Designing a nanobody against a Corallococcus STAS domain

The target is a STAS domain-containing protein from Corallococcus: MEPSSATVRTLTPTESELAGAGVPLLLADAQRAFSAGVTTLLLDLRRVSRLDARAADTLVRLARRAPGHVRLVLLSPAPSARFILQALRLKEIFEIHEDAAEVLRAAS

The starting nanobody, numbered sequentially rather than by an antibody scheme: QVQLVETGGGLVQAGGSLRLSCAASGSISSIIKMGWFRQAPGKEREFVATIAIRLGIPYYADSVKGRFTISRDNGKNMVYLQMHSLKPEDTAIYYCAAKTNPKPNNEGNYKYWGQGTQVTVSS

Co-folded model of the target and the binder:
């Protein structure tokens, strides 16, 4: 079943928003997207060079806020980030893609 | 392959409680989420609740939030649906279902299905 319209929201978190003082801002942005009824939340991690356990915890906290019908996507994380995502099994709650076109094709 | 077996269905008075269990066997390492759908007579099957097996993140349909609790065991091959404050509209066949991908909780994303267990809530 498809929603009557697909709505994609992209967030481009900084390293501070993933693991530092900016975390509340990222979580608030995600919550606003969920409250607005998005069907897909994309987190663009292409400019993130490092992802540690604190950032992984933030991603889990974000996922816990997501409605079950919302698709959660991470775009092109750095190679070290992919390792941490696998080690913490985050690939089980986030789809990981290299570009946004891949996400849009998978959604249709 | 994966087999899912539900237990715990039955007849209960409105306001009562019931606990459903689902046992998974076979190639269970590929399972990412396990949960429950239900189908009332004459209606489409609808999502009830699911849980991310390894991270323990639960998801609920709005109609059951606050009344139902989904959980899993330490071996991650059993999932439970604790139902409280049951209403006649909860009457349905409850199906255990499992998925191997992180896509949304839509029925079409669930690969494995149990045979279902009847829950009947009398007024």
């Amino acid at each position: 079943m498809e929603p009557s319209s697909a709505t994609v929201r992209t967030l481009t978190p900084t390293e501070s928003e993933l693991a530092g003082a900016g975390v509340p801002l990222l979580l608030a942005d995600a919550q606003r997207a969920f409250s607005a009824g998005v069907t897909t939340l994309l987190l663009d991690l292409r400019r993130v060079s490092r992802l540690d356990a604190r950032a992984a915890d933030t991603l889990v906290r974000l996922a816990r806020r997501a409605p079950g019908h919302v698709r959660l996507v991470l775009l092109s994380p750095a190679p070290s980030a992919r390792f941490i995502l696998q080690a913490l099994r985050l690939k089980e709650i986030f789809e990981i893609h290299e570009d946004a076109a891949e996400v849009l094709r998978a959604a249709s | 392959q994966v087999q899912l077996v539900e237990t715990g269905g039955g007849l209960v008075q409105a306001g009562g409680s019931l606990r459903l269990s689902c046992a998974a066997s076979g190639s269970i390492s590929s399972i990412i989420k396990m949960g429950w759908f239900r189908q009332a007579p004459g209606k489409e099957r609808e999502f009830v609740a699911t849980i991310a097996i390894r991270l323990g993140i639960p998801y609920y349909a709005d109609s059951v939030k606050g009344r139902f609790t989904i959980s899993r065991d330490n071996g991650k091959n059993m999932v439970y649906l604790q139902m409280h404050s049951l209403k006649p509209e909860d009457t349905a066949i409850y199906y255990c279902a499992a998925k191997t991908n992180p896509k949304p909780n839509n029925e079409g994303n669930y690969k494995y299905w149990g045979q279902g267990t009847q829950v009947t809530v009398s007024s």

Every structure and binding outcome here is a computed prediction, not a measurement.

1. The first round makes K103->R in the binder's CDR3, where the lysine grazes target E95. When this substitution is introduced, the predicted complex is about as tight as before. The arginine rests against target E95 and A106 and hydrogen-bonds to the A106 backbone, but also approaches the positive target R71. Gain and repulsion may cancel, and the starting design remains the parent sequence.

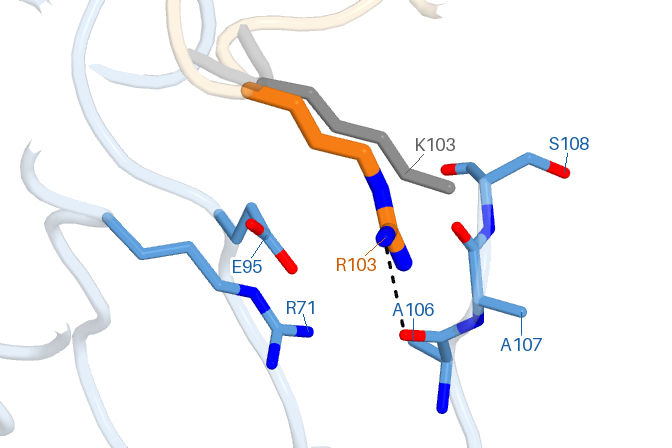
K103->R near target R71, E95 and A106, with the old side chain gray, the new one orange and target residues blue. Each close-up shows one of several predicted models, with close polar atoms joined by dashes; the text counts only contacts that most of the models share.

2. Next is P104->K, replacing a CDR3 proline that lies against target H69 and R71. Bottom line: poorer predicted binding. No reliable pose emerges, so any explanation is tentative, but lysine gives up proline's rigidity and brings a positive charge toward R71.

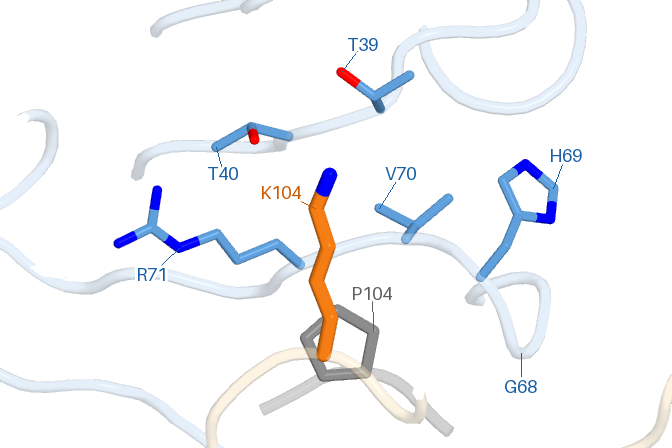
P104->K beside target H69, V70 and R71.

3. This round combines I57->Q and Y59->T in CDR2 with P104->Y. Binder I57 sits against target V60, R64 and I93, Y59 skims target A63, A66, G68 and I93, and P104 meets H69 and R71. With these substitutions, the complex is expected to form far less readily. The model cannot place the binder with confidence. Losing hydrophobic contact at 57 could contribute, but the three effects cannot be separated.

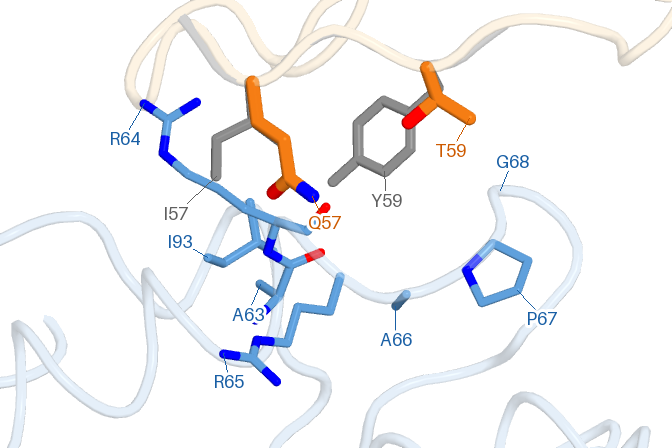
I57->Q and Y59->T near target A63, R64 and I93, with the variant laid onto the parent's pose.

4. L55->F and P102->W enlarge two binder residues. L55, in CDR2, touches target I93, while P102, in CDR3, lies along target I93, F94 and E95. Carrying both, the binder is predicted to bind far worse than the parent sequence. It finds no dependable pose. Tryptophan may be too bulky for the proline's site, though neither change is tested alone.

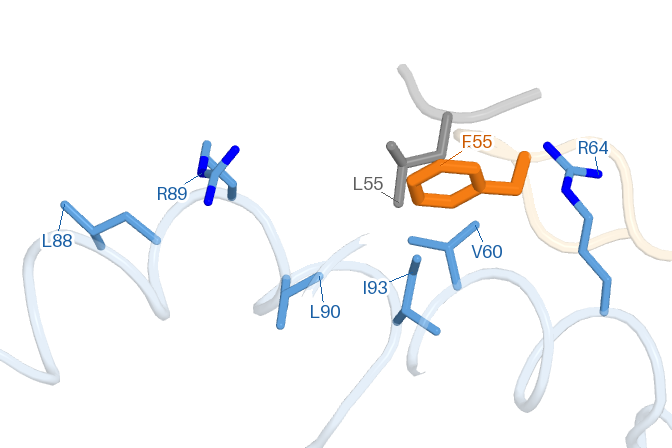
L55->F among target V60, L88, L90 and I93.

5. K103->R returns with P104->A, at the binder positions that brush target E95 and cover H69 and R71, respectively. When the pair is introduced, the modelled complex is essentially no different in strength. R103 leans on E95, A104 only skims R71 and E95, and binder N105 loses its backbone hydrogen bond with target G68. A small residue seems tolerable at 104 here, but the parent sequence stays.

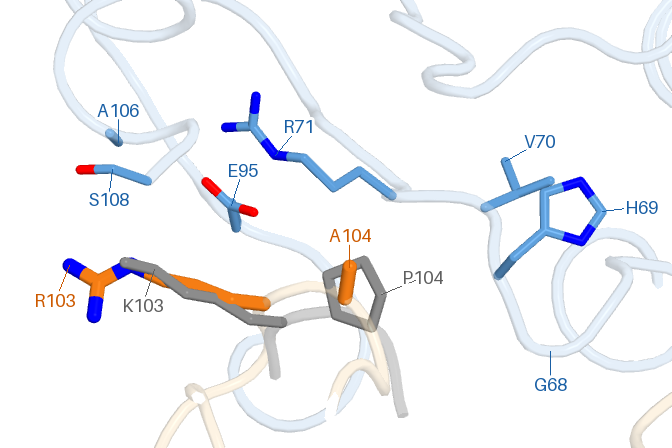
P104->A and K103->R near target H69, R71 and E95.

6. The same pair, K103->R and P104->A, is joined by N101->T, at a CDR3 residue with no lasting target contact. Bottom line: binding is predicted to be poorer. T101 also stays clear of the target, A104 touches target R71, and R103 trades E95 for target A106 while nearing R71's like charge. Comparison with round 5 implicates N101->T in this background, perhaps through loop shape.

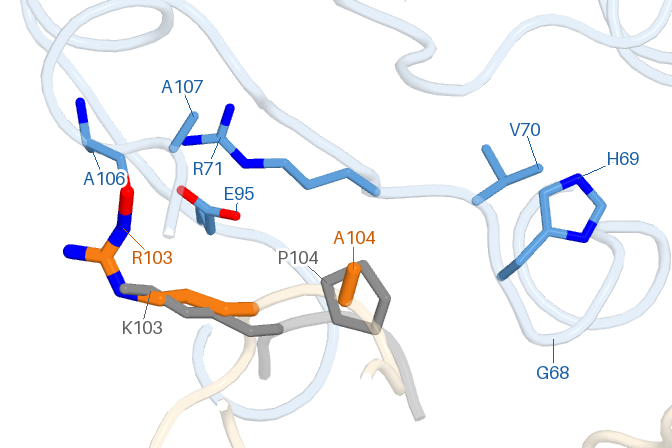
P104->A and K103->R near target R71, E95 and A106.

7. Here the binder takes A52->G, L55->I and P102->D. A52 grazes target I93, L55 rests on it, and P102 spans I93 to E95. If the binder undergoes these changes, the complex is predicted to form much less readily. No trustworthy pose results. Aspartate would put negative charge beside target E95 and a nonpolar surface, a plausible cost, although the CDR2 changes may also matter.

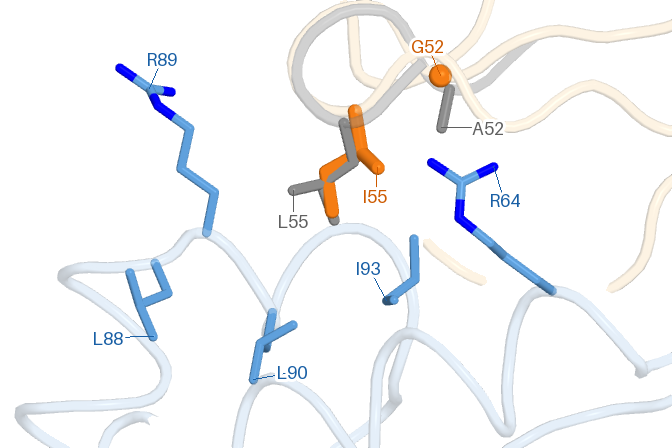
L55->I and A52->G near target L90 and I93, with the variant laid onto the parent's pose.

8. I32->V shortens a CDR1 residue touching target E92, and G56->Y replaces a CDR2 glycine that just reaches target R64. Carrying these, the binder is computed to bind better than the parent sequence. V32 keeps the E92 contact, and the backbones of binder Y56 and L55 now hydrogen-bond to R64. Replacing glycine may steady the loop, though credit cannot be divided between the substitutions. This becomes the parent sequence.

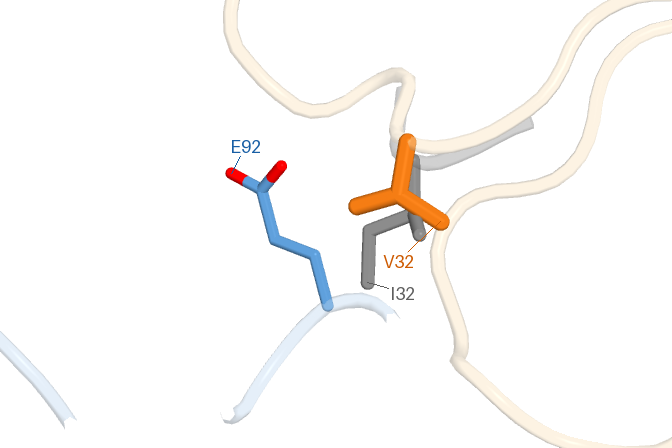
I32->V beside target E92.

9. Next come Y56->F, P102->D and P104->G. Binder Y56 bonds to target R64 through its backbone, P102 covers target E92 through E95, and P104 meets H69 and R71. When these are introduced, the predicted complex is far weaker. The pose is uncertain. Removing both prolines probably loosens CDR3, and, as in round 7, aspartate at 102 would face an acidic neighborhood.

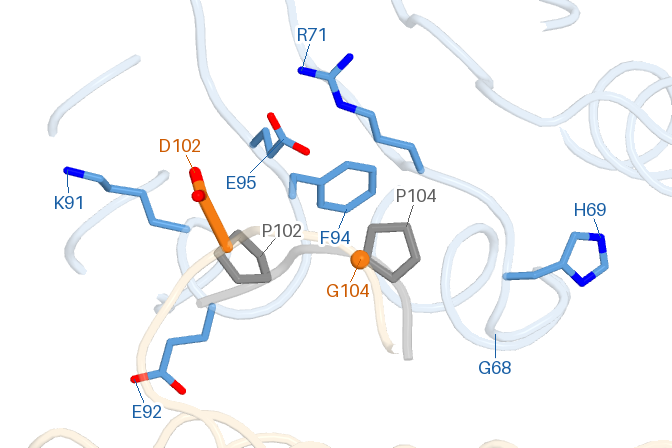
P102->D and P104->G near target H69, R71, E92 and E95, with the variant laid onto the parent's pose.

10. Y56->L and I57->N alter the CDR2 residue bonded to target R64 and its neighbor, which lies on R64 and I93. Bottom line: poorer expected binding. L56 has no stable contact, and N57 hydrogen-bonds to the R64 backbone but leaves I93. Binder R54 and Y59 gain hydrogen bonds to target R89 and H69, and L55 settles against R64, yet these apparently fail to repay the lost contacts.

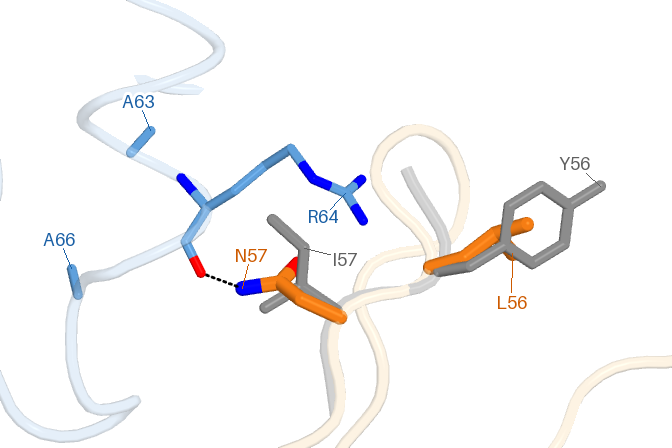
I57->N and Y56->L near target A63, R64 and A66, with the old binder laid onto the new pose.

11. Y56->L is now tried alone, at the binder position whose backbone bonds to target R64. With this change, the complex is predicted to form about as readily. Leucine only brushes R64, so neither the ring nor that bond seems essential. This points to I57->N as the likely liability in round 10. The parent sequence keeps Y56.

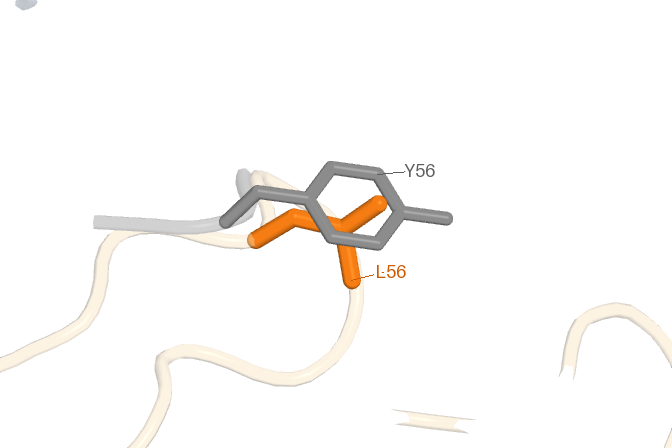
Y56->L, with no target residue close enough to be drawn.

12. This round makes I28->T, V32->I and P104->A. Binder I28, in CDR1, has no regular contact, V32 touches target E92, and P104 touches H69 and R71. Carrying all three, the binder is expected to bind like the parent sequence, which stays. T28 remains unengaged, I32 keeps E92, and A104 keeps only R71. Binder N105 lets go of target G68, possibly offset by a new hydrogen bond from binder N106 to the target S108 backbone.

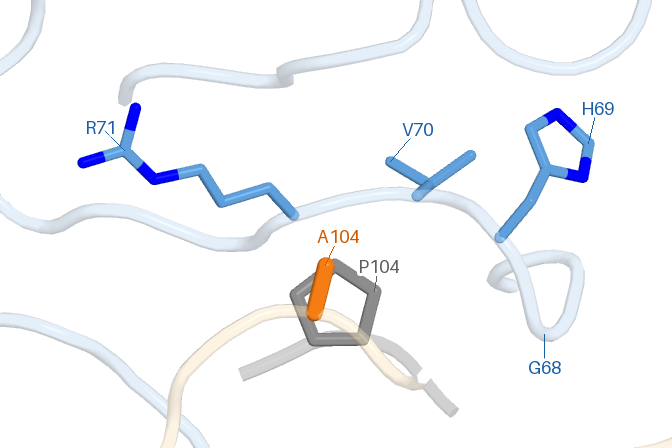
P104->A beside target G68, H69 and R71.

13. L55->Y replaces the CDR2 leucine that touches target I93 and bonds to R64 through its backbone. When it is introduced, the modelled complex is tighter. Tyrosine keeps both interactions, extends to target V60 and L90, and hydrogen-bonds to the target L88 backbone. Its ring probably fills this hydrophobic patch while its hydroxyl finds a partner, something round 4's phenylalanine could not offer. Although binder I57 slips off I93 and N105 loses a bond to target G68, this is the new parent sequence.

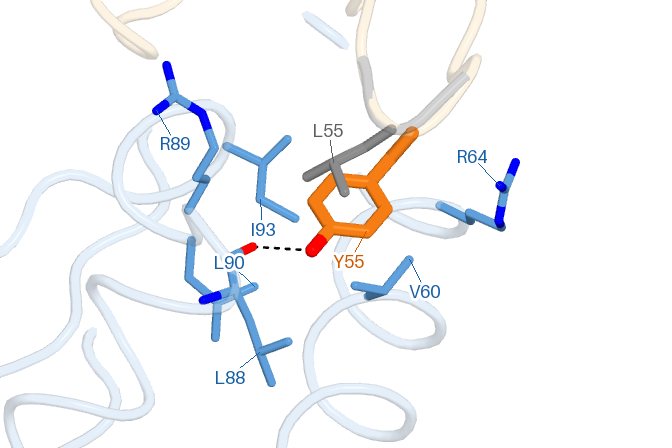
L55->Y among target V60, L88, L90 and I93.

14. K33->S in CDR1 accompanies N106->Y and E107->P in CDR3, all at binder residues without consistent target contact. Bottom line: improved predicted binding. Y106 lies against target E2, P3 and H69, while S33 and P107 stay unengaged. Binder I57 regains target I93, and Y59 and N105 hydrogen-bond to the backbones of target A63 and G68. The added aromatic surface is an appealing explanation, but the other substitutions may help shape the loops. All three carry forward.

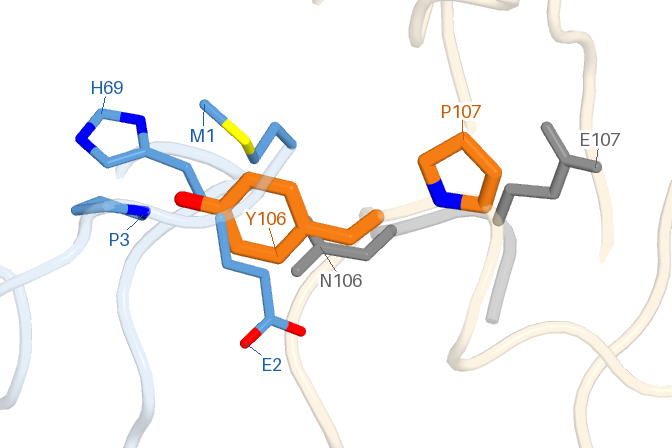
N106->Y and E107->P near target E2, P3 and H69.

15. R54->Q comes with Y106->N. Binder R54, in CDR2, forms a salt bridge with target E92 while lying beside the positive R89, and Y106 covers target E2, P3 and H69. If the binder undergoes both, the complex is expected to form less readily. Q54 hydrogen-bonds to R89 but loses E92, N106 makes no lasting contact, and binder N105 rests less on target G68. Relieving the repulsion seems not to cover these combined losses.

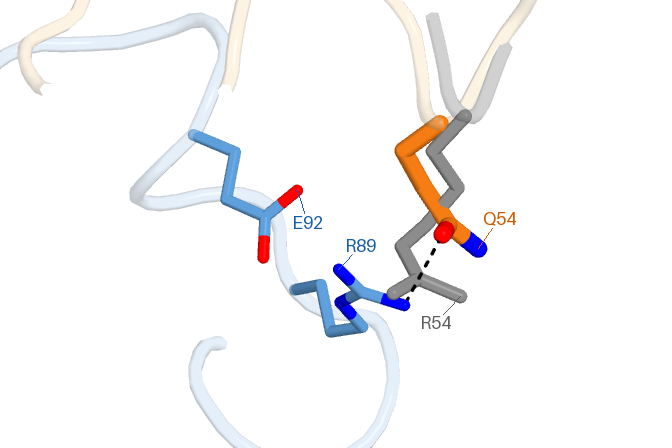
R54->Q beside target R89 and E92.

16. V32->I and P104->A change binder residues touching target E92 and target H69, V70 and R71, respectively. Carrying the pair, the binder is predicted to bind worse than the parent sequence. I32 still meets E92, but A104 retains only H69, and binder K103 leaves target E95. Both substitutions were tolerated in round 12, so proline may matter more in the remodelled CDR3.

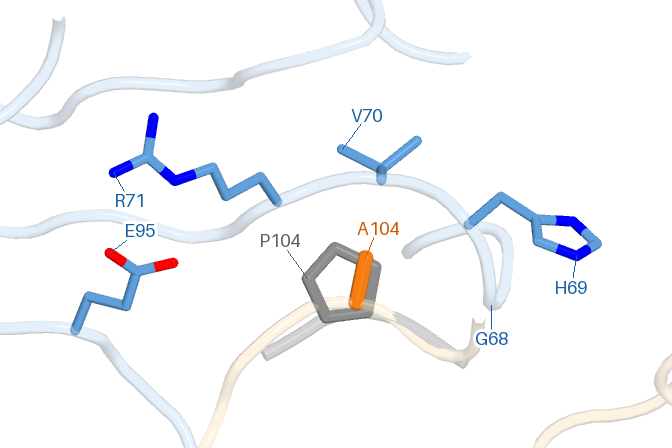
P104->A near target H69, V70, R71 and E95.

The best design comes from round 14. It carries I32->V, K33->S, L55->Y, G56->Y, N106->Y and E107->P, and is predicted to bind far better than the start: QVQLVETGGGLVQAGGSLRLSCAASGSISSIVSMGWFRQAPGKEREFVATIAIRYYIPYYADSVKGRFTISRDNGKNMVYLQMHSLKPEDTAIYYCAAKTNPKPNYPGNYKYWGQGTQVTVSS

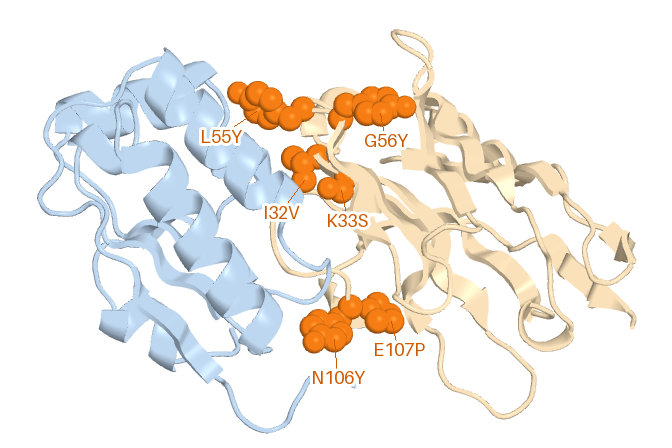
The whole final complex, with the target pale blue, the binder pale orange and side chains that differ from the start as orange spheres.

For this target, the predictions favor a CDR2 that covers the helical patch of V60, L90 and I93. Tyrosine at binder position 55 has the clearest support, pairing hydrophobic contact with a hydrogen bond to the target L88 backbone. Beside it, they favor hydrophobic I57, backbone bonds to target R64, and R54 paired with target E92, which binder V32 also touches. Position 56 accepts tyrosine or leucine.

In CDR3, the favored arrangement has compact prolines at 102 and 104, against target I93 to E95 and H69 to R71. Binder N105 bonds to target G68, and aromatic Y106 reaches the target's N-terminus.

The predictions discourage lysine at binder 104 and, with less certainty because they came alongside other substitutions, polar residues at 57 and aspartate or tryptophan at 102. Extra hydrogen bonds are not favored when they come at the price of hydrophobic contact.